# Shaping a nanobody against a Ralstonia bacteriophage-related protein

The target is a bacteriophage-related protein from Ralstonia.

Target sequence: MLDFNHRNHRPKTRSAIEPRRTRRAARPRPLVTMRVVERLLLRHINAPVTGLMPEQRLILAVLCQAIADARYGENRSVQEDAERFLRGGDLAQVAGLIDLNPAFVREVAVKTGYLLAAADELQERSADARLQ

Starting nanobody, numbered sequentially along the chain: EVQLVESGGGLVQPGGSLTLSCAASGSFFIPDSMAWYRQAPGKKRELVAEIKLSGGTKYMDSVKGRFTISRDNAKNSVYLQMNSLRAEDTAVYYCAADVVSDDDPFTIHWGQGTLVTVSS

The predicted pose of the binder on its target:
Amino acid sequence: MLDFNHRNHRPKTRSAIEPRRTRRAARPRPLVTMRVVERLLLRHINAPVTGLMPEQRLILAVLCQAIADARYGENRSVQEDAERFLRGGDLAQVAGLIDLNPAFVREVAVKTGYLLAAADELQERSADARLQ
Amino acid sequence: EVQLVESGGGLVQPGGSLTLSCAASGSFFIPDSMAWYRQAPGKKRELVAEIKLSGGTKYMDSVKGRFTISRDNAKNSVYLQMNSLRAEDTAVYYCAADVVSDDDPFTIHWGQGTLVTVSS
Repeated sequence: MLDFNHRNHRPKTRSAIEPRRTRRAARPRPLVTMRVVERLLLRHINAPVTGLMPEQRLILAVLCQAIADARYGENRSVQEDAERFLRGGDLAQVAGLIDLNPAFVREVAVKTGYLLAAADELQERSADARLQ
Repeated sequence: EVQLVESGGGLVQPGGSLTLSCAASGSFFIPDSMAWYRQAPGKKRELVAEIKLSGGTKYMDSVKGRFTISRDNAKNSVYLQMNSLRAEDTAVYYCAADVVSDDDPFTIHWGQGTLVTVSS
């Protein structure tokens, strides 16, 4: 089971000469917990009557961890890696292993509030650039 | 609280077309499945078409090739394009959504219905 409650860790800073990034840290909480995200994804996995096979459970866990990390990763580097995975082509390869539509997985991550929508990401990038 | 608001019903001649629309609104919800049901006088309510958040669709046999369900996930909206309408398509059409939340996951919500009448 994925751990939804990360301890507050001191985020890694960029280089010592750059100011600490202040992303508008007051992003709203996600609409649902990861328990609900997992259940939503699970409803769309074609599985035997006896339940998920171990390899299906592993892949589901990887997808759920990436979604959780996009919002609550231990540091900014972990969050950025998760965001890159969810927005890039690697998601299709991983989701395809259990016949999940990668666009669906990404849509779940966005609608639940764990992953910023592309339009909101651009606005945050513009705001961050002005602050720098 | 989720609310579903339908529109697009009305009177149309056989062979005509209509587009039904339904928008889901509220806070703290995610619609997984959205669907159109219909109920003709004296008959049981029946599933017409369903579309999942994943994009998968399902249609009743008698409407395949004539009706198309689609959704706009950004607007939490579902549409039913009805072509080649027949008298037997006359019914009250209901929008339904299988909504996901932490407090009450996978609860079905219903719209009020919109009347479609196919008549000469």

Every structure and every effect on binding described here comes from computation, not from experiment.

## The CDR1 side of the interface

Step 1 makes two mutations in the nanobody, F28N and K58N. Phe28, in CDR1, rests against the target's Leu31, while Lys58, in CDR2, has no lasting contact with the target. In the predictions, the pair appears to boost binding, and this variant becomes the working design. Asn28 only grazes target Leu31 and Val32, and Asn58 stays out of contact, so the contacts do not explain the gain.

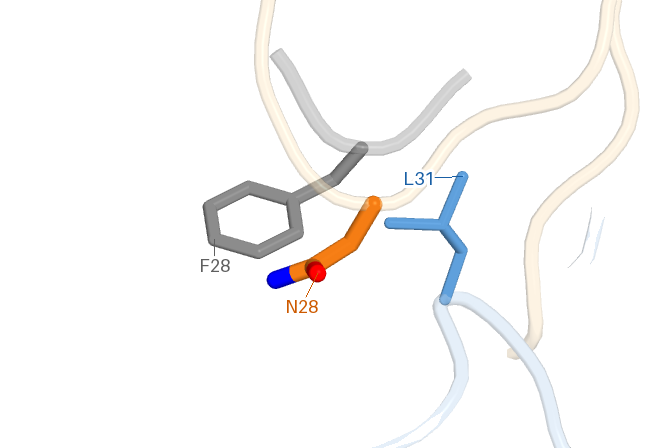
F28N beside target Leu31, with the old side chain in gray, the new one in orange and the target in blue. Dashes in these pictures mark polar contacts in a single prediction; the discussion ignores those that don't recur across predictions.

Step 2 removes two negative charges with D32S and D98G. Asp32, in CDR1, lies against target Leu40, hydrogen-bonds to His44 and forms a salt bridge with Arg43. The binder's Asp98, in CDR3, pairs with the same arginine. The modelled interaction loses a great deal of strength against the working design, and the mutations are dropped. No reliable pose emerges. A likely reason is that neither serine nor glycine can balance the arginine's positive charge.

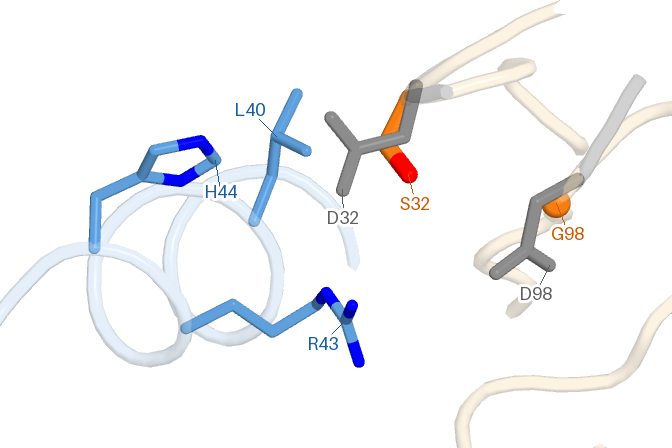
D32S and D98G with target Leu40, Arg43 and His44.

Step 3 combines I30F in CDR1 with L53P in CDR2. Ile30 sits among target Leu31, Leu40, Lys111 and Thr112, and Leu53 leans on target Phe104. Compared with the working design, the pair is predicted to reduce affinity sharply and is set aside. Phe30 keeps the isoleucine's partners except Leu31, while Pro53 loses touch with the target. Proline's short reach and constrained backbone may be responsible, though the bulkier ring at position 30 could contribute.

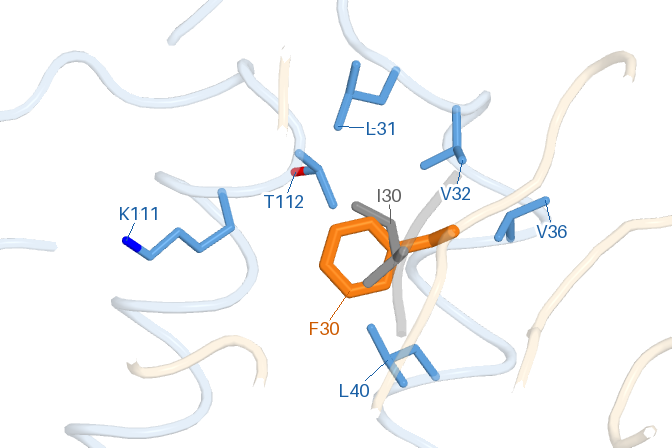
I30F among target Leu31, Val32, Val36, Leu40, Lys111 and Thr112.

Step 4 stays in CDR1 with N28S and D32Q. Asn28 brushes target Leu31 and Val32, while Asp32 engages target Leu40, Arg43 and His44. As computed, the mutations appear to compromise binding severely, and neither is kept. The variant cannot be placed with confidence. Glutamine can still form hydrogen bonds, but it is longer than aspartate and uncharged, which may make it a poor partner for the target's arginine and histidine.

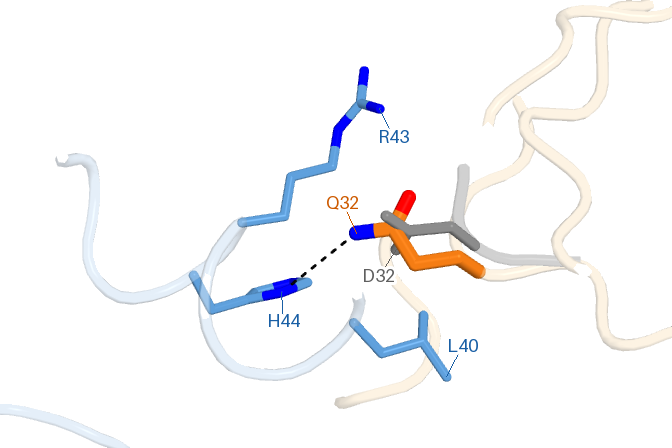
D32Q with target Leu40, Arg43 and His44.

## CDR3 and CDR2 against the target's helices

Step 5 introduces D104E and P105L in CDR3, where neither Asp104 nor Pro105 makes a persistent contact. The predicted interaction gains strength over the working design, and both mutations are carried forward alongside F28N and K58N. Glu104 remains free of the target, but Leu105 now lies against target Arg39. An arginine has a hydrocarbon stem that a leucine can cover, so this contact plausibly helps. Removing proline may also let the loop relax, and the paired change leaves the credit unassigned.

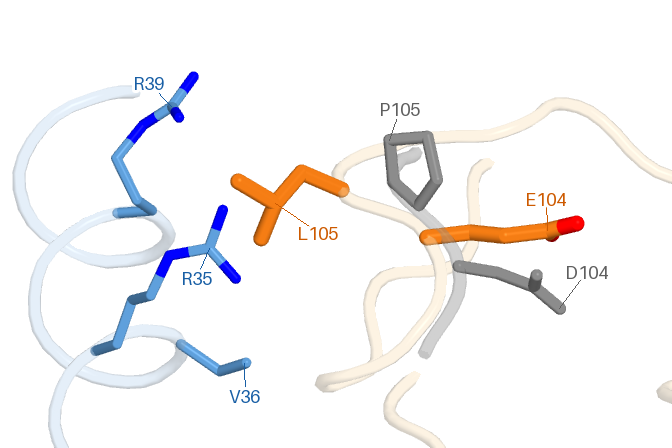
P105L and D104E near target Arg35, Val36 and Arg39.

Step 6 pairs S54Y in CDR2 with L105Q. Ser54 touches target Phe104, and Leu105 covers target Arg39. Relative to the working design, the pair is predicted to lower affinity greatly and is discarded. Tyr54 spreads over target Asn101, Ala103 and Phe104. Gln105 loses its contact, although binder Glu104 gains a backbone hydrogen bond with target Arg39. Nearby, binder Asp102 gives up its packing against target Val32 and Thr33 and a hydrogen bond to the latter. The broader CDR2 contact may therefore come at the cost of an unsettled CDR3.

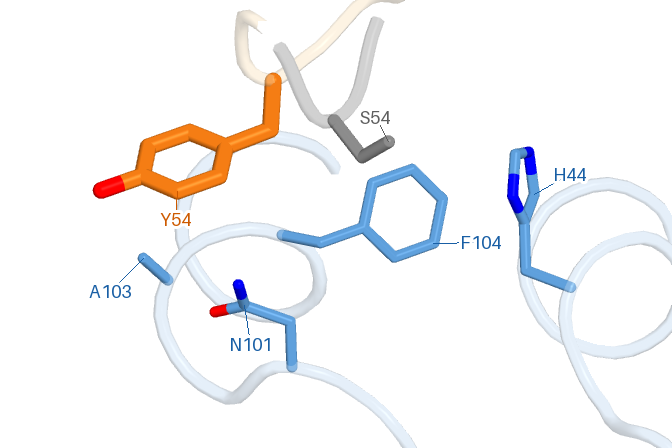
S54Y with target His44, Asn101, Ala103 and Phe104.

Step 7 makes L53N and F106L. Leu53 meets target Phe104, while Phe106, in CDR3, lies across target Arg39, Leu40 and Arg43. In the model, the changes appear to weaken binding drastically, so the working design stands. There is no dependable pose to inspect. Both mutations remove nonpolar surface, and a polar amide and a smaller aliphatic group probably cover these patches less well than the original leucine and aromatic ring.

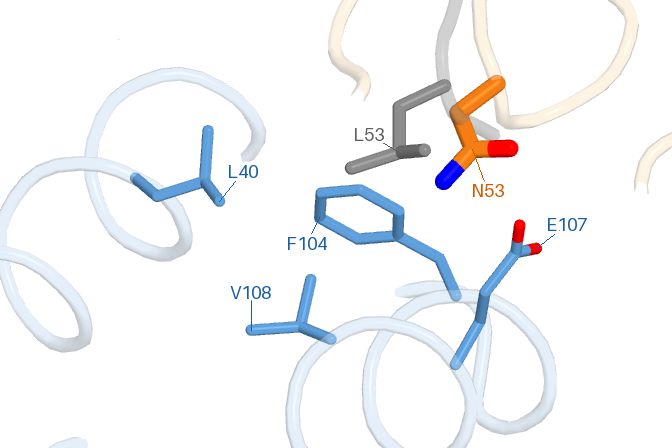
L53N with target Leu40, Phe104, Glu107 and Val108.

Step 8 tests S54M and L105I, replacing the serine beside target Phe104 and the leucine on target Arg39. The variant's computed interaction falls far below the strength of the working design, and it is not adopted. Met54 reaches target Ala103, Phe104 and Glu107, and Ile105 still touches target Arg39, so the contacts offer no clear explanation. Position 54 may have little room for a large side chain, or isoleucine's branch near the backbone may suit CDR3 poorly.

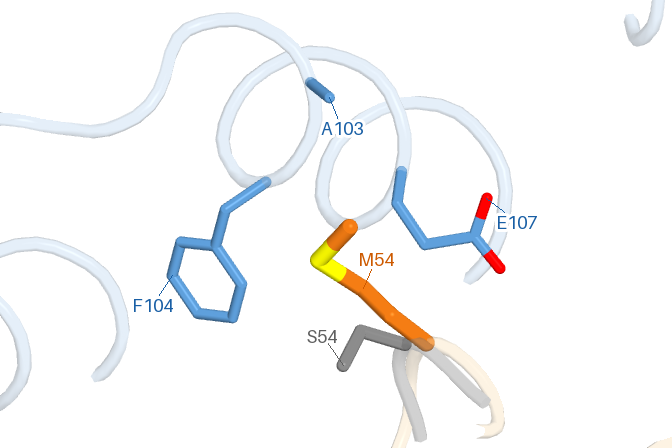
S54M with target Ala103, Phe104 and Glu107, the old binder laid onto the new pose.

Step 9 brings together D98G and F106Y. Asp98 forms a salt bridge with target Arg43, and Phe106 spans target Arg39, Leu40 and Arg43. Compared with the working design, the pair is expected to reduce affinity and is left behind. Gly98 makes no contact. Tyr106 lies on target Arg43 and hydrogen-bonds to it but leaves Arg39 and Leu40, while binder Val100 picks up target Arg39. The new hydrogen bond seems not to repay the lost charge pair and packing. This loss is milder than in step 2, which suggests that D98G alone need not dislodge the binder.

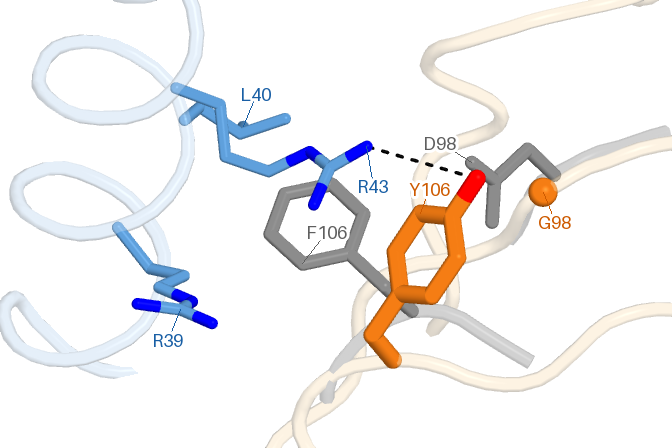
F106Y and D98G with target Arg39, Leu40 and Arg43.

Step 10 applies L53T and V100Y. Leu53 contacts target Phe104, and Val100, in CDR3, nestles against target Val36 and Leu40. By the calculation, the pair appears to compromise binding heavily and is rejected. The bound arrangement is uncertain. Tyrosine may be too large for the space that valine fills, and threonine offers the target's aromatic ring less hydrocarbon than leucine does.

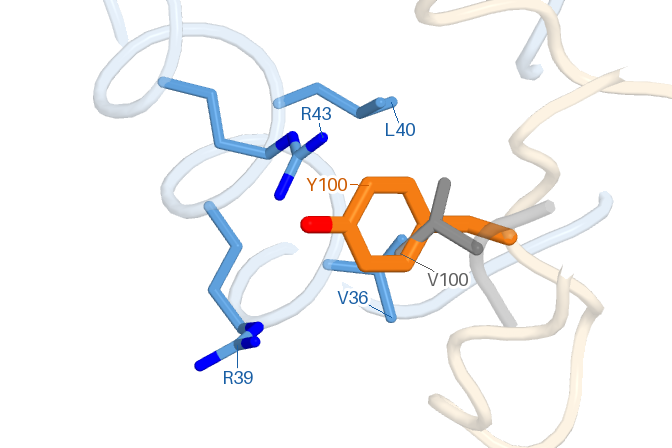
V100Y among target Val36, Arg39, Leu40 and Arg43.

## Polar contacts and the nonpolar patches beside them

Step 11 joins L53V to D102F. Leu53 rests on target Phe104. Asp102, in CDR3, fits against target Val32, Thr33 and Val36, hydrogen-bonding to both the backbone and the side chain of Thr33. The predicted interaction loses much of its strength against the working design, which is retained. No convincing pose is found. A phenylalanine side chain cannot make those hydrogen bonds, which is a plausible cause, although shortening residue 53 may add to the loss.

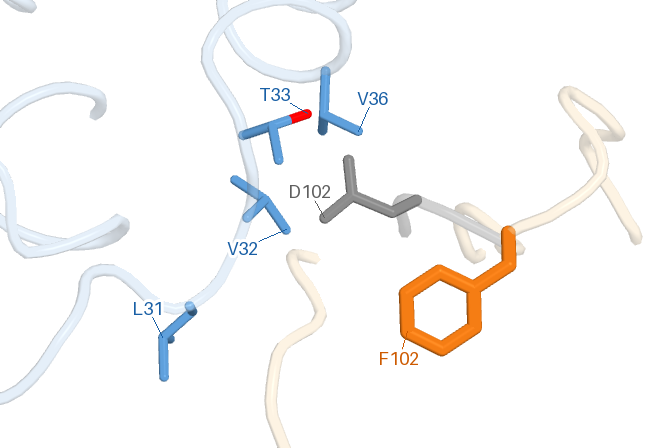
D102F with target Leu31, Val32, Thr33 and Val36, the variant laid onto the earlier design's pose.

Step 12 adds positive charge through S54K and F106R. Ser54 borders target Phe104, and Phe106 covers target Arg39, Leu40 and Arg43. Set against the working design, the pair is predicted to cut affinity steeply and is not kept. The model gives no trustworthy placement. Charge repulsion is a reasonable inference, since the new arginine would face the target's arginines, and the long lysine may also crowd position 54.

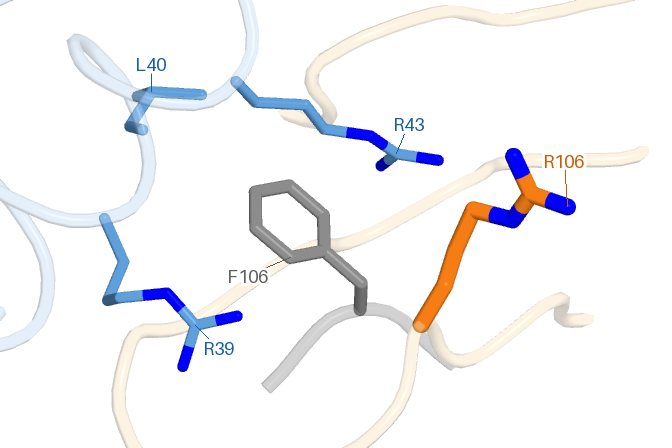
F106R with target Arg39, Leu40 and Arg43, the variant laid onto the earlier design's pose.

Step 13 makes D32W and L53I. In the current working design, Asp32 touches target Leu40 and hydrogen-bonds to His44, without its earlier salt bridge, and Leu53 meets target Phe104. In the predictions, the pair appears to compromise binding and is dropped. Trp32 lies against target Leu40, Val108 and Lys111, leaving His44, and Ile53 shifts to target Lys111. Elsewhere, binder Ile30 parts from target Lys111, binder Ser54 from target Phe104, and the framework's Asn73 loses a hydrogen bond to target Glu107. Tryptophan's new packing may offset some of the disruption, as the loss is smaller than in the variants with serine or glutamine here.

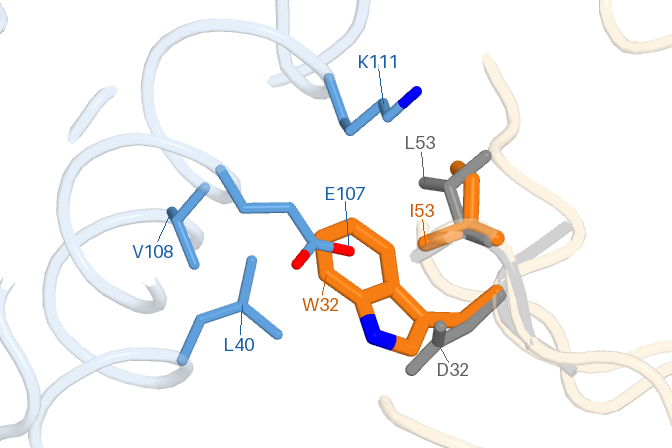
D32W and L53I with target Leu40, Glu107, Val108 and Lys111, the old binder laid onto the new pose.

Step 14 enlarges two CDR3 residues with D98W and V100I. Asp98 pairs with target Arg43, and Val100 sits on target Val36 and Leu40. The modelled interaction is far weaker than that of the working design, and the variant is set aside. Ile100 keeps the valine's partners, but Trp98 finds none. Binder Lys52 and Ser54 gain contact with target His44, and binder Leu53 with target Lys111. Meanwhile, binder Asn73 loses target Glu107, and binder Asp102 loses target Val32 and its bond to the Thr33 backbone. Trading the salt bridge for a bulky ring probably shifts how the nanobody sits.

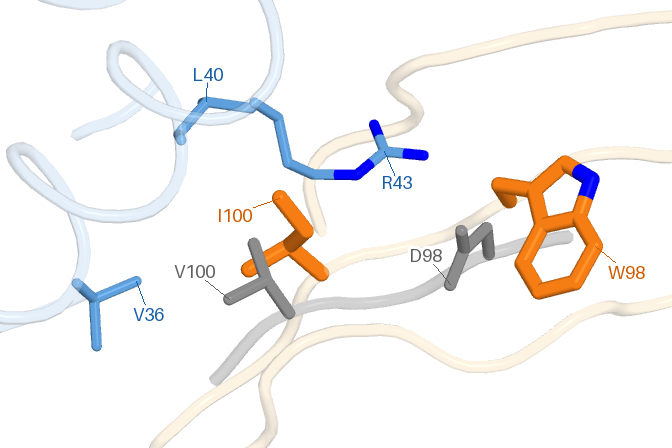
V100I and D98W with target Val36, Leu40 and Arg43.

Step 15 combines I30E with L53I. Ile30 is surrounded by target Leu31, Leu40, Lys111 and Thr112, and Leu53 adjoins target Phe104. Compared with the working design, the mutations are predicted to reduce affinity markedly, and both are discarded. The pose is unresolved. Because L53I was compatible with a defined pose in step 13, suspicion falls on glutamate, whose charge would be costly to bury between the target's leucines despite the nearby lysine.

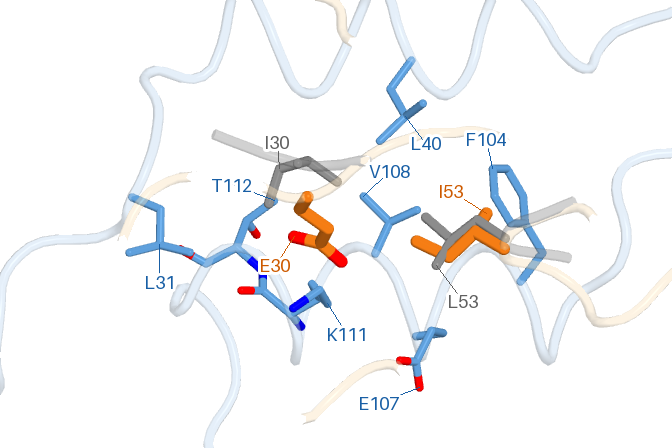
I30E and L53I with target Leu31, Leu40, Phe104, Lys111 and Thr112, the variant laid onto the earlier design's pose.

Step 16 tests L53T and D102L. Leu53 lies on target Phe104, and Asp102 holds target Thr33 through hydrogen bonds while touching Val32 and Val36. As modelled, the pair appears to compromise binding severely, and the working design is unchanged. The variant has no well-supported pose. Leucine resembles aspartate in shape but lacks its oxygen atoms, so missing hydrogen bonds are again a likely cause. As in step 11, the change at position 53 could share the blame.

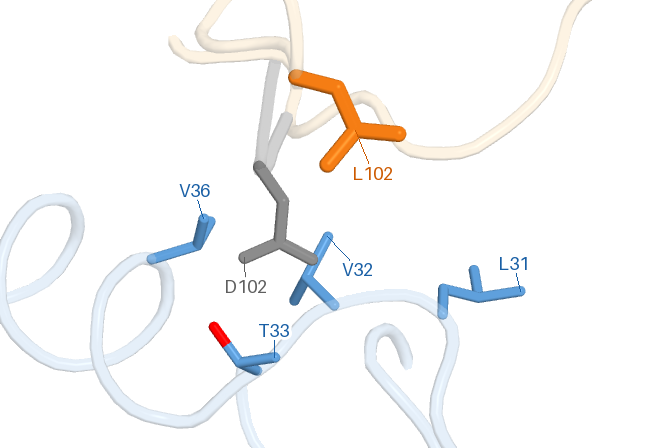
D102L with target Leu31, Val32, Thr33 and Val36, the variant laid onto the earlier design's pose.

## The interface as a whole

The best design is the one from step 5, carrying F28N, K58N, D104E and P105L. It is predicted to bind far better than the starting nanobody, and its interface is modelled with moderate confidence.

Final sequence: EVQLVESGGGLVQPGGSLTLSCAASGSNFIPDSMAWYRQAPGKKRELVAEIKLSGGTNYMDSVKGRFTISRDNAKNSVYLQMNSLRAEDTAVYYCAADVVSDDELFTIHWGQGTLVTVSS

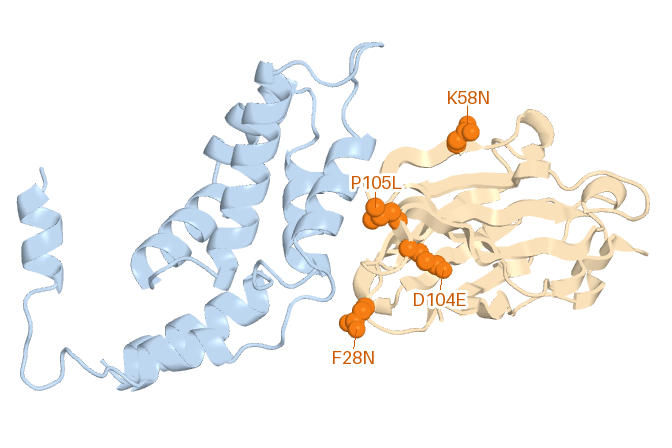
The final complex, with the target in pale blue, the binder in pale orange and the side chains that differ from the start as orange spheres.

Since all mutations came in pairs, preferences at single positions remain inferences. The predictions favor medium-sized nonpolar side chains on the target's hydrophobic patches: binder Ile30 by target Leu31 and Leu40, binder Leu53 on target Phe104, and binder Val100 on target Val36 and Leu40. Over the target's Arg39 and Arg43, they favor leucine at binder position 105 and phenylalanine at 106.

Around that packing, they favor aspartates at binder positions 32, 98 and 102, serving target His44, Arg43 and Thr33 respectively, and a small serine at binder position 54. The framework's Asn73 and Asn76, never varied, supply hydrogen bonds in the region of target Glu107 and Lys111.

The predictions disfavor replacing those aspartates, adding bulk at binder positions 54 or 100, shortening Leu53, and placing a negative charge at 30 or a positive one at 106. They also give little reward for new contacts when existing salt bridges, hydrogen bonds or packing are lost in exchange.